The target is an acetyltransferase (GNAT) family protein from Lachnospiraceae.

Target sequence: MLLLQEYVNDPCGTLSIPYWKSKELAVPQNMKIIHDRDFSVGMLRGYKDEPYFRLSHNLKNIDQVFLTDVEPVSGLSNINEFVWLINASYSDISITKEQIERYRRTPVYCPDLWILFKEQNSNNIVAGGIADYDRETNELILEWIQVLPHYRRKGYGQLIVNSLLLKMQGIAEFATVSGKVNNPTNPQSLYRKCGFIGDDVWHILTQK

Starting minibinder: MKTIEEFMKEYGADQLDEDEKDEIRKDYDELMKNNPNYENSAKEIFEKALAKFLLKEFRKRYSSKV

Structure prediction before any mutation:
Amino acid sequence: MLLLQEYVNDPCGTLSIPYWKSKELAVPQNMKIIHDRDFSVGMLRGYKDEPYFRLSHNLKNIDQVFLTDVEPVSGLSNINEFVWLINASYSDISITKEQIERYRRTPVYCPDLWILFKEQNSNNIVAGGIADYDRETNELILEWIQVLPHYRRKGYGQLIVNSLLLKMQGIAEFATVSGKVNNPTNPQSLYRKCGFIGDDVWHILTQK
Amino acid sequence: MKTIEEFMKEYGADQLDEDEKDEIRKDYDELMKNNPNYENSAKEIFEKALAKFLLKEFRKRYSSKV
Repeated sequence: MLLLQEYVNDPCGTLSIPYWKSKELAVPQNMKIIHDRDFSVGMLRGYKDEPYFRLSHNLKNIDQVFLTDVEPVSGLSNINEFVWLINASYSDISITKEQIERYRRTPVYCPDLWILFKEQNSNNIVAGGIADYDRETNELILEWIQVLPHYRRKGYGQLIVNSLLLKMQGIAEFATVSGKVNNPTNPQSLYRKCGFIGDDVWHILTQK
Repeated sequence: MKTIEEFMKEYGADQLDEDEKDEIRKDYDELMKNNPNYENSAKEIFEKALAKFLLKEFRKRYSSKV
């Protein structure tokens, strides 16, 4: 109860990861997870730093995005299509069907938050997203937001994010999203454009 | 010397799915094979395998790309 309320009062400043994951594992001694407010350059002695942002959204003001050449995939989404889309969207990340199936077995799985968009002319899947809903914290958690490289910077990212936010408006109390600070696709800019805010950064330090 | 399963329980990793635990076990076994003269303790080797798993999860789930 007390730890839950502390998280809900300041999700992105309290934990580096969503609340539901925080109780699974102890952090090994060769690894440190430090909020930017407690970080100093001297801590880099012998460590590699991977900084991650965390942003939040209050779910109050959400724009509807209209793109004329795409439509949502009707009905429940096919796992194989998500596996394909993720593997086609990233050159440095891959995922297996078994790994994606694992997300469906978590206590935060919400099938309505697994969305895909197809291009009307080709009927090909071009973009999609996966989010979780934690009923304990009333938190919408954006997990996977992917757009095929050829279709990037055409508004599909905002379409996915705002579609997920709209689905949970009036249901969840807030949303969170995380990402690498120095990611070349600049996902932080997308999330801020969608109304996410905050200055929280978490340093994942691993011993060299 | 503690077993890998004792380390798993100590760090809470015993609650992961079996395929996630197998990933950690595989990396632990590989690192132990390459630990000549016991330069690293079994605990240090387990912590390396666990840290590798945690970073992968962070990079996959929380390193969003658009």

All structures and binding effects here are computed rather than measured, and may be mistaken.

## Variant 1

Ala13Ser/Asp19Glu changes a binder loop residue grazing target Leu25 and a helix 2 residue grazing target Arg102. The variant comes out behind the starting design in the prediction. Ser13 remains a marginal contact, while the longer Glu19 forms a salt bridge with target Arg105. These contacts do not explain the setback.

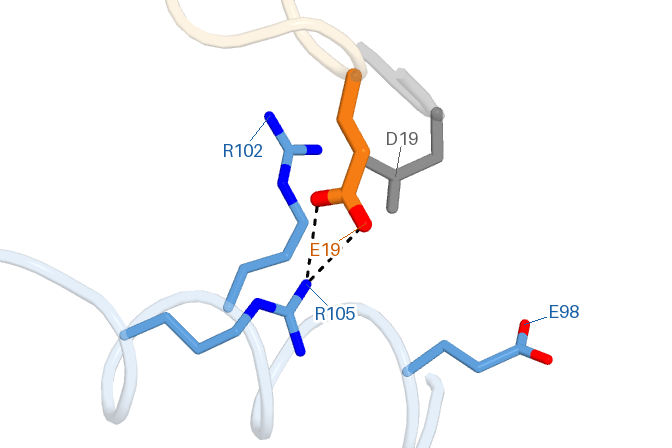
Asp19Glu near target Glu98, Arg102 and Arg105, with the old side chain gray, the new one orange and target residues blue. Dashes in these pictures mark polar contacts in a single prediction; the discussion ignores those that don't recur across predictions.

## Variant 2

Leu50Glu/Arg61Met alters helix 3. Binder Leu50 rests on target Pro28, and Arg61 forms a salt bridge with target Glu143 while lying near target Lys21. The pair is predicted to bind far worse, and the binder can no longer be placed reliably. Trading a hydrophobic contact for a charge could be responsible, as could removing the ion pair.

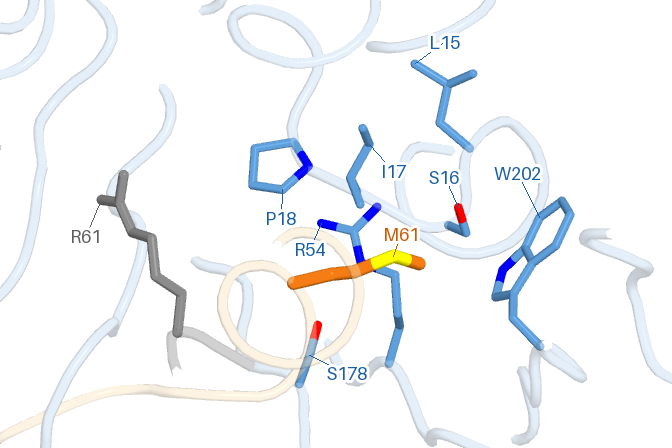
Arg61Met near target Ile17, Pro18 and Arg54, with the variant laid onto the earlier design's pose.

## Variant 3

In Ala51Val/Val66Ile, both side chains grow. Binder Ala51, in helix 3, brushes target Pro28, Asn30 and Met31. The terminal Val66 lies against target Pro187 and Leu190, with a backbone hydrogen bond to target Arg152.

The change is expected to hurt. Val51 packs against target Pro28 and Met31, but Ile66 finds no lasting contact, and binder Glu47 loses its hydrogen bond to the backbone of target Gln29. Added bulk may shift the helix or dislodge the tail.

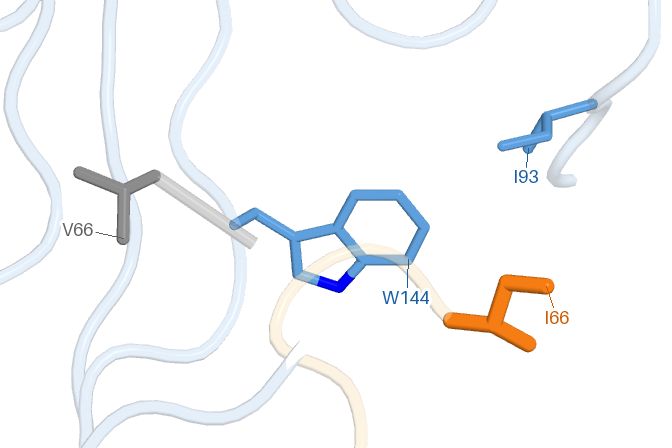
Val66Ile near target Ile93 and Trp144, with the old binder laid onto the new pose.

## Variant 4

Leu54Trp/Lys65Arg replaces a helix 3 leucine lying on target Leu25, Pro28 and Met31, and a tail lysine touching target Tyr90 and Asn183. By the score, it is about level with the running best, still the starting design.

Trp54 extends to target Ile17, Val27 and Ile33 and hydrogen bonds to the backbone of target Ala26. Arg65 gains a salt bridge with target Asp92 and several hydrogen bonds. Both larger residues find room, yet the richer interface brings no predicted benefit.

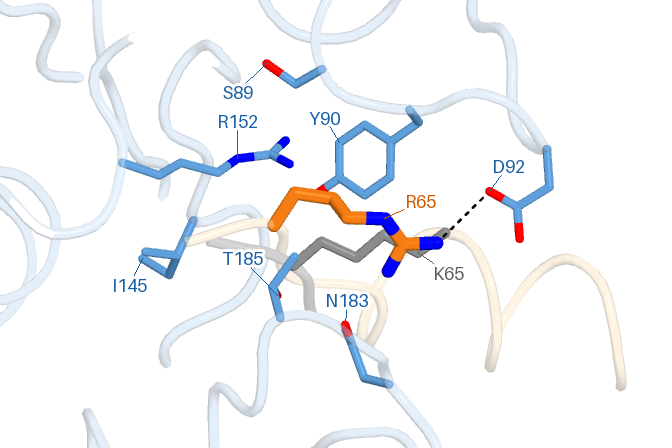
Lys65Arg among target Tyr90, Asp92, Arg152 and Asn183.

## Variant 5

Next is Lys60Tyr/Val66Glu. Binder Lys60, in helix 3, leans on target Trp144, and Val66 contacts target Arg152, Pro187 and Leu190. Predicted binding is essentially unchanged. Tyr60 adds packing with target Ile95 and Tyr103, while Glu66 keeps the valine's contacts, suggesting that the last position need not be hydrophobic.

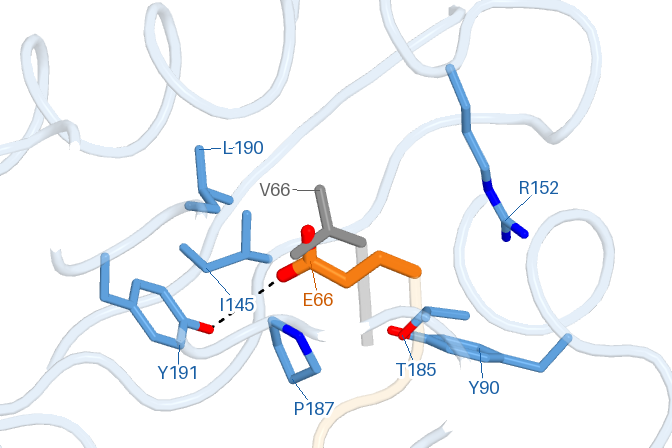
Val66Glu beside target Arg152, Pro187 and Leu190.

## Variant 6

Tyr11His/Glu20Asn touches helices 1 and 2. Binder Tyr11 covers target Ala26 and Pro28 and shares a backbone hydrogen bond with that alanine, while Glu20 lies against target Arg102. The prediction is roughly a tie.

His11 retains target Ala26 but loses Pro28, and Asn20 only skims target Tyr19. Binder Glu47 loses its hydrogen bond to target Gln29. New salt bridges, from binder Asp19 to target Arg105 and binder Glu23 to target Arg102, may compensate.

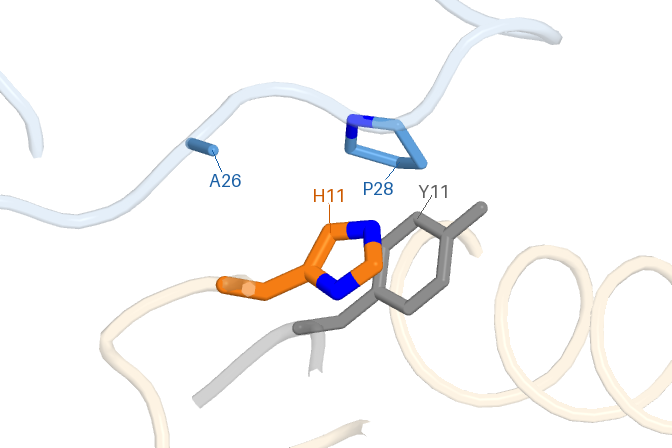
Tyr11His next to target Ala26 and Pro28.

## Variant 7

Leu16Ser/Leu50Val shortens two binder leucines: Leu16, in a loop without stable target contacts, and Leu50, on target Pro28. It is inferior by the score. Ser16 stays clear of the target and Val50 still reaches the proline, but hydrogen bonds from binder Glu47 and Ser64 to target Gln29 and Tyr191, respectively, disappear. Valine is shorter and less suited to a helix, so it may seat helix 3 less well, though the serine could also contribute.

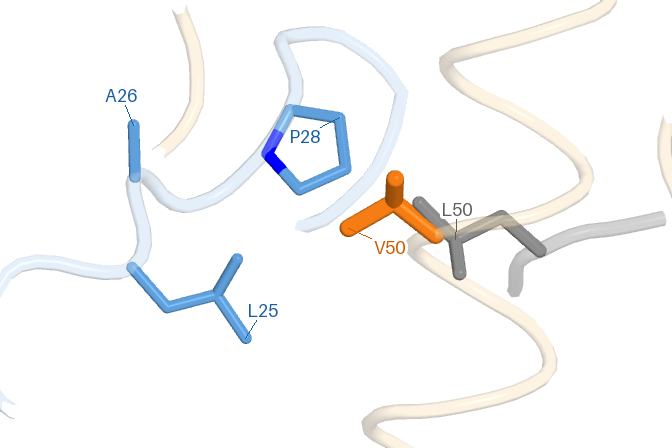
Leu50Val near target Leu25, Ala26 and Pro28.

## Variant 8

Tyr11Phe/Lys60Leu removes the hydroxyl from the ring on target Ala26 and Pro28, and the charge from the side chain on target Trp144. This variant comes out ahead in the prediction and becomes the running best.

Phe11 preserves the packing and backbone hydrogen bond, so the hydroxyl appears dispensable. Leu60 makes only light contact with target Trp144, and binder Lys65 loses its backbone bond to target Tyr90. The contacts offer no clear reason for the gain, and neither mutation can be credited alone.

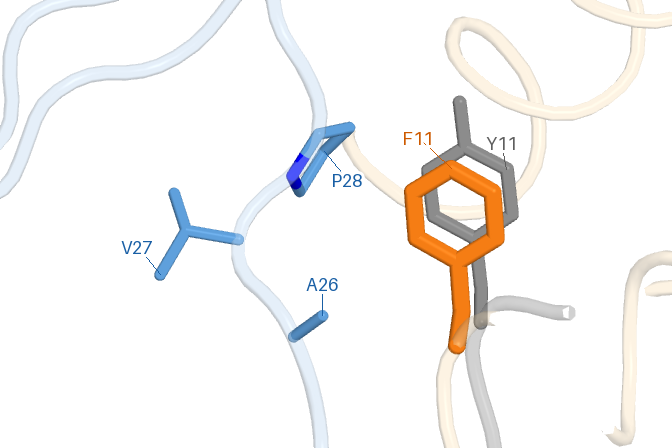
Tyr11Phe alongside target Ala26, Val27 and Pro28.

## Variant 9

Phe11Tyr/Arg61Leu restores the hydroxyl on the ring over target Ala26 and Pro28, and replaces the arginine that touches target Pro18 and pairs with target Glu143. It is predicted to bind worse than the running best. Tyr11 makes the same contacts as phenylalanine, whereas Leu61 lies against target Lys21 and cannot form the salt bridge. That loss is a plausible cause, although the reversion may share the cost.

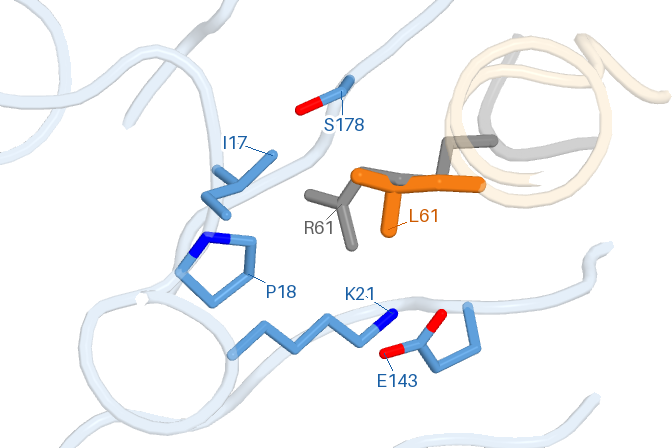
Arg61Leu near target Pro18, Lys21 and Glu143.

## Variant 10

With Asp17Val/Leu54Ile, the positions in play are a binder loop aspartate paired with target Arg105 and the leucine on target Leu25, Pro28 and Met31. The combination is expected to help, and both mutations join the running best.

Val17 gives up the salt bridge and only grazes target Trp20 and Arg105. Ile54 keeps the leucine's partners and adds target Ile17. Binder Ser64 and Lys65 gain hydrogen bonds to target Ser178 and Tyr90, respectively, and the lysine also pairs with target Asp92. Isoleucine's shape may suit the hydrophobic patch, but tryptophan reached target Ile17 too without a net gain, so that contact is an incomplete explanation.

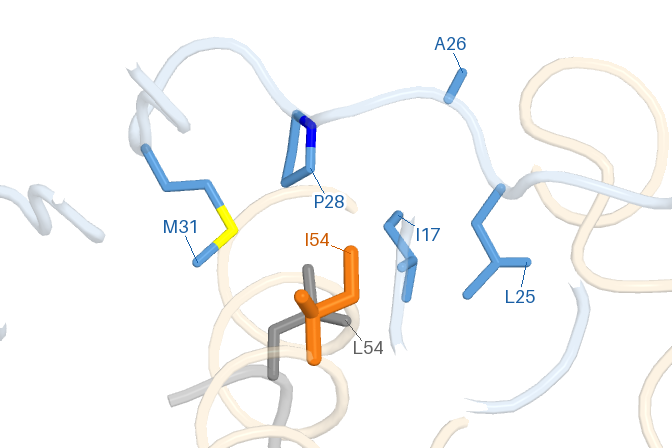
Leu54Ile among target Ile17, Leu25, Pro28 and Met31.

## Variant 11

Glu47Pro/Leu60Gln again alters helix 3. Binder Glu47 lies on target Pro28 and Gln29 and hydrogen bonds to the glutamine's backbone, while Leu60 packs against target Trp144. The variant falls behind in the prediction.

Pro47 merely brushes target Pro28 and Asn30, and Gln60 is similarly loose near target Ser94, Gln99 and Trp144. Binder Tyr62 and Ser64 also lose hydrogen bonds. Proline lacks glutamate's reach and can distort a helix, which may loosen the fit further along.

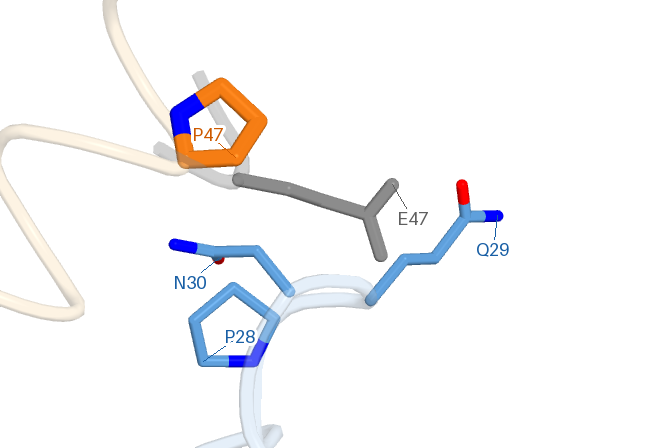
Glu47Pro beside target Pro28, Gln29 and Asn30.

## Variant 12

Val17Met/Tyr62Gly lengthens the loop residue grazing target Trp20 and Arg105, and removes a ring at the end of helix 3. That ring contacts target Pro18, Tyr52, Arg54 and Ser178, with a hydrogen bond to the arginine. The result is superior by the score and is carried forward as the running best.

Met17 packs against target Arg105 and Thr106, and Gly62 makes a backbone hydrogen bond with target Lys180. Binder Asp19 and Glu20 engage target Arg102, while Ser64 bonds through its backbone to target Asn183. Methionine's reach may secure the loop, and glycine's flexibility may let the tail settle; their shares cannot be separated.

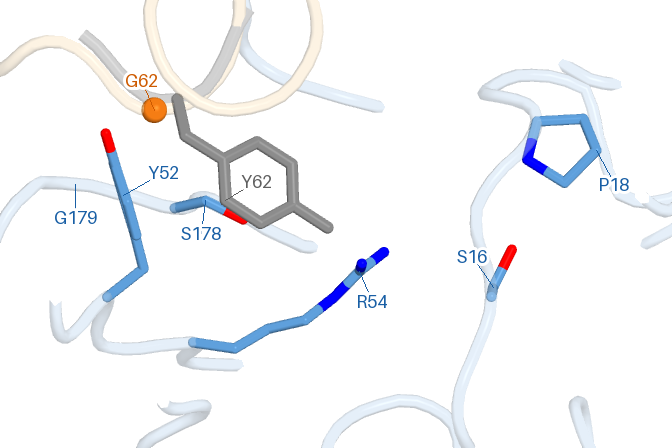
Tyr62Gly near target Pro18, Tyr52, Arg54 and Ser178.

## Variant 13

Phe11Trp/Arg61Asp enlarges the ring on target Ala26 and Pro28, and reverses the charge of the residue that touches target Tyr19 and pairs with target Glu143. Predicted binding is worse.

Trp11 keeps target Ala26 but loses Pro28. Asp61 forms a salt bridge with target Lys21, yet sits close to the negative target Glu143. Since histidine also lost the proline contact without a net penalty, and every replacement of binder Arg61 accompanies a decline, the charge reversal is the likelier cause.

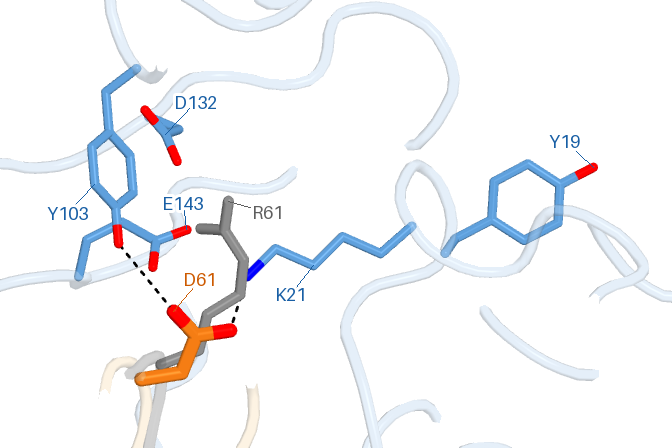
Arg61Asp near target Tyr19, Lys21 and Glu143.

## Variant 14

Glu57Gln/Val66Gln places amides at a helix 3 site skimming target Arg102 and at the terminus, which now rests on target Ile145 and Leu190. The pair is expected to make little difference.

Gln57 contacts target Pro18. Gln66 keeps target Leu190 and hydrogen bonds with the backbones of target Arg153 and Thr185, while binder Gly62 loses its bond to target Lys180. The tail seems able to exchange one set of contacts for another.

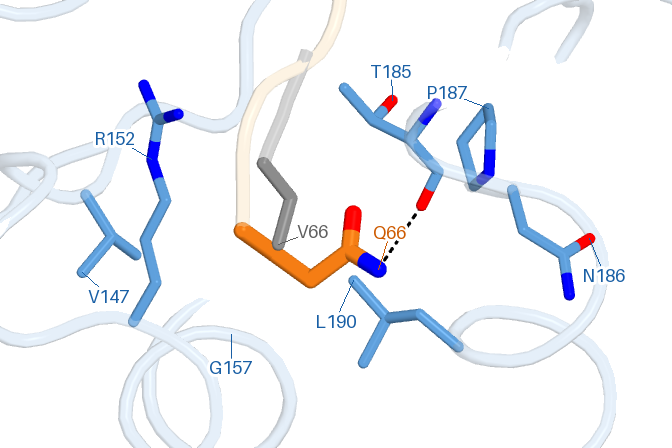
Val66Gln near target Thr185, Pro187 and Leu190.

## Variant 15

In Lys48Asn/Ala51Trp, both sites lie in helix 3, where binder Lys48 grazes target Asn30 and Ala51 sits against target Met31. The variant comes out far behind in the prediction.

Asn48 hydrogen bonds to target Asn30, and Trp51 spreads over target Asn30, Met31 and Thr206, but binder Glu20 loses target Arg102. Despite the local gains, a large ring in alanine's place may force the helix out of position, consistent with the earlier valine result.

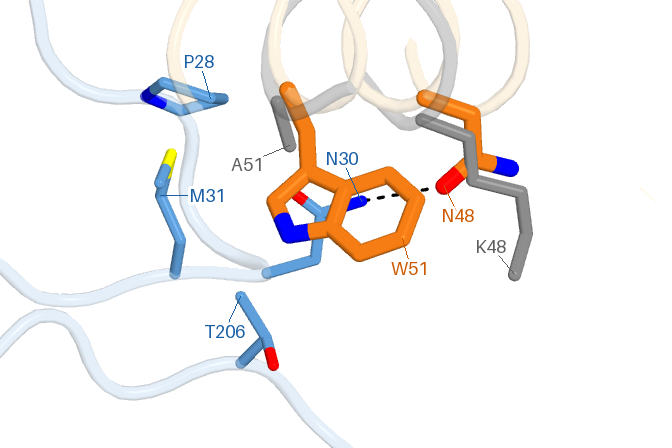
Ala51Trp and Lys48Asn near target Pro28, Asn30, Met31 and Thr206.

## Variant 16

Leu60Lys/Ser63Gly changes two lightly engaged binder residues: Leu60, near target Ile95, Tyr103 and Trp144, and the tail's Ser63, near target Ile93. The score is much the same as for the running best. Lys60 packs against target Tyr103, and Gly63 brushes target Tyr90 and Trp144. With the original lysine back at no evident cost, leucine looks inessential here, unless the glycine masks a loss.

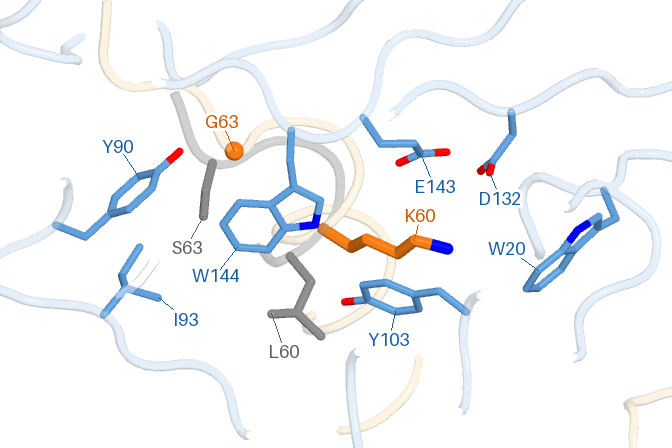
Leu60Lys and Ser63Gly near target Tyr90, Ile93, Tyr103 and Trp144.

## Variant 17

Glu47Leu/Ala51Gly replaces the glutamate holding target Pro28 and Gln29 and removes the methyl group resting on target Met31. It is expected to hurt substantially.

Leu47 retains only target Pro28, Gly51 scarcely meets target Pro28 and Met31, and binder Phe11 loses the proline as well. Support around this target loop thins on several sides, and glycine may also destabilize the helix. Alanine may be the size that fills position 51 without crowding it.

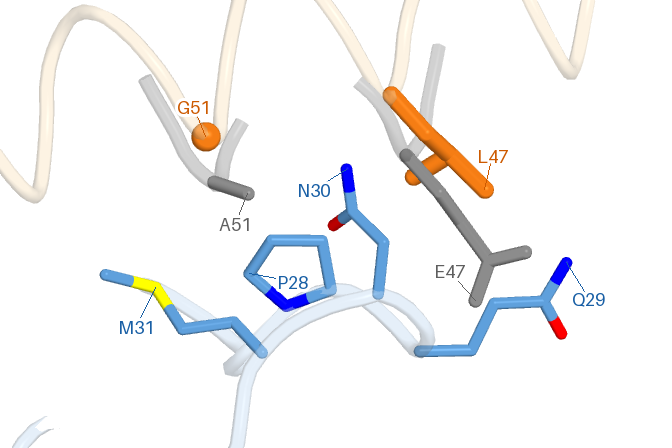
Glu47Leu and Ala51Gly along target Pro28, Gln29, Asn30 and Met31.

## Variant 18

Phe53Gly/Phe58Trp changes two helix 3 rings. Binder Phe53 only skims target Arg102, whereas Phe58 packs against target Ile33, Tyr52 and Ile204. The variant is predicted to bind worse.

Gly53 has no persistent contact, while Trp58 keeps the phenylalanine's partners and adds target Ile17 and Pro18. The contacts alone do not account for the decline. A glycine in mid-helix may weaken the fold, or tryptophan may fit with strain.

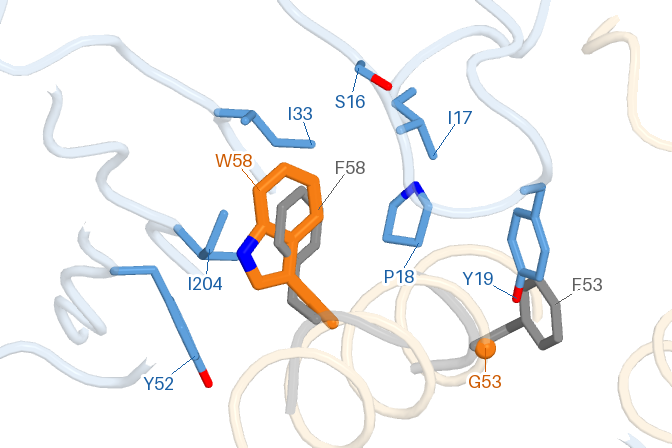
Phe58Trp and Phe53Gly with target Ile17, Pro18, Ile33, Tyr52 and Ile204.

## The final design

The best design overall is variant 12, which carries Tyr11Phe/Asp17Met/Leu54Ile/Lys60Leu/Tyr62Gly relative to the start. It is predicted to bind far better than the starting design, and its interface is modelled with confidence.

Final sequence: MKTIEEFMKEFGADQLMEDEKDEIRKDYDELMKNNPNYENSAKEIFEKALAKFILKEFRLRGSSKV

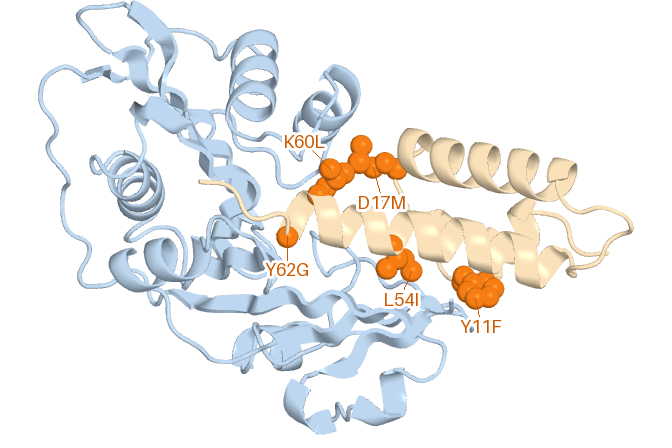
The whole final complex, with the target pale blue, the binder pale orange and side chains that differ from the start as orange spheres.

## What the target wants

Mutations come in pairs throughout, so preferences at single positions are inferences. The predictions favor a binder whose helix 3 presents a closely fitted hydrophobic face: Leu50 on target Pro28, a small Ala51 on target Met31, Ile54 among target Ile17, Leu25, Pro28 and Met31, and Leu55 and Phe58 toward target Ile204. Binder Phe11 covers target Ala26 and Pro28 from helix 1.

Around that face, they favor Glu47 reaching the backbone of target Gln29 and a positive Arg61 opposite target Glu143. Near target Arg102 and Arg105, the best design combines acidic side chains at binder positions 19, 20 and 23 with the long, nonpolar Met17. A flexible Gly62 leads into the tail. Binder positions 60, 63 and 65 seem more permissive, and position 66 accepts glutamate or glutamine.

The predictions argue against replacing binder Arg61 or Glu47, enlarging Ala51, shortening or charging Leu50, and putting glycine or proline into helix 3 ahead of its far end. Extra bulk and extra contacts are unreliable guides, since none of the variants that introduce tryptophan improves predicted binding.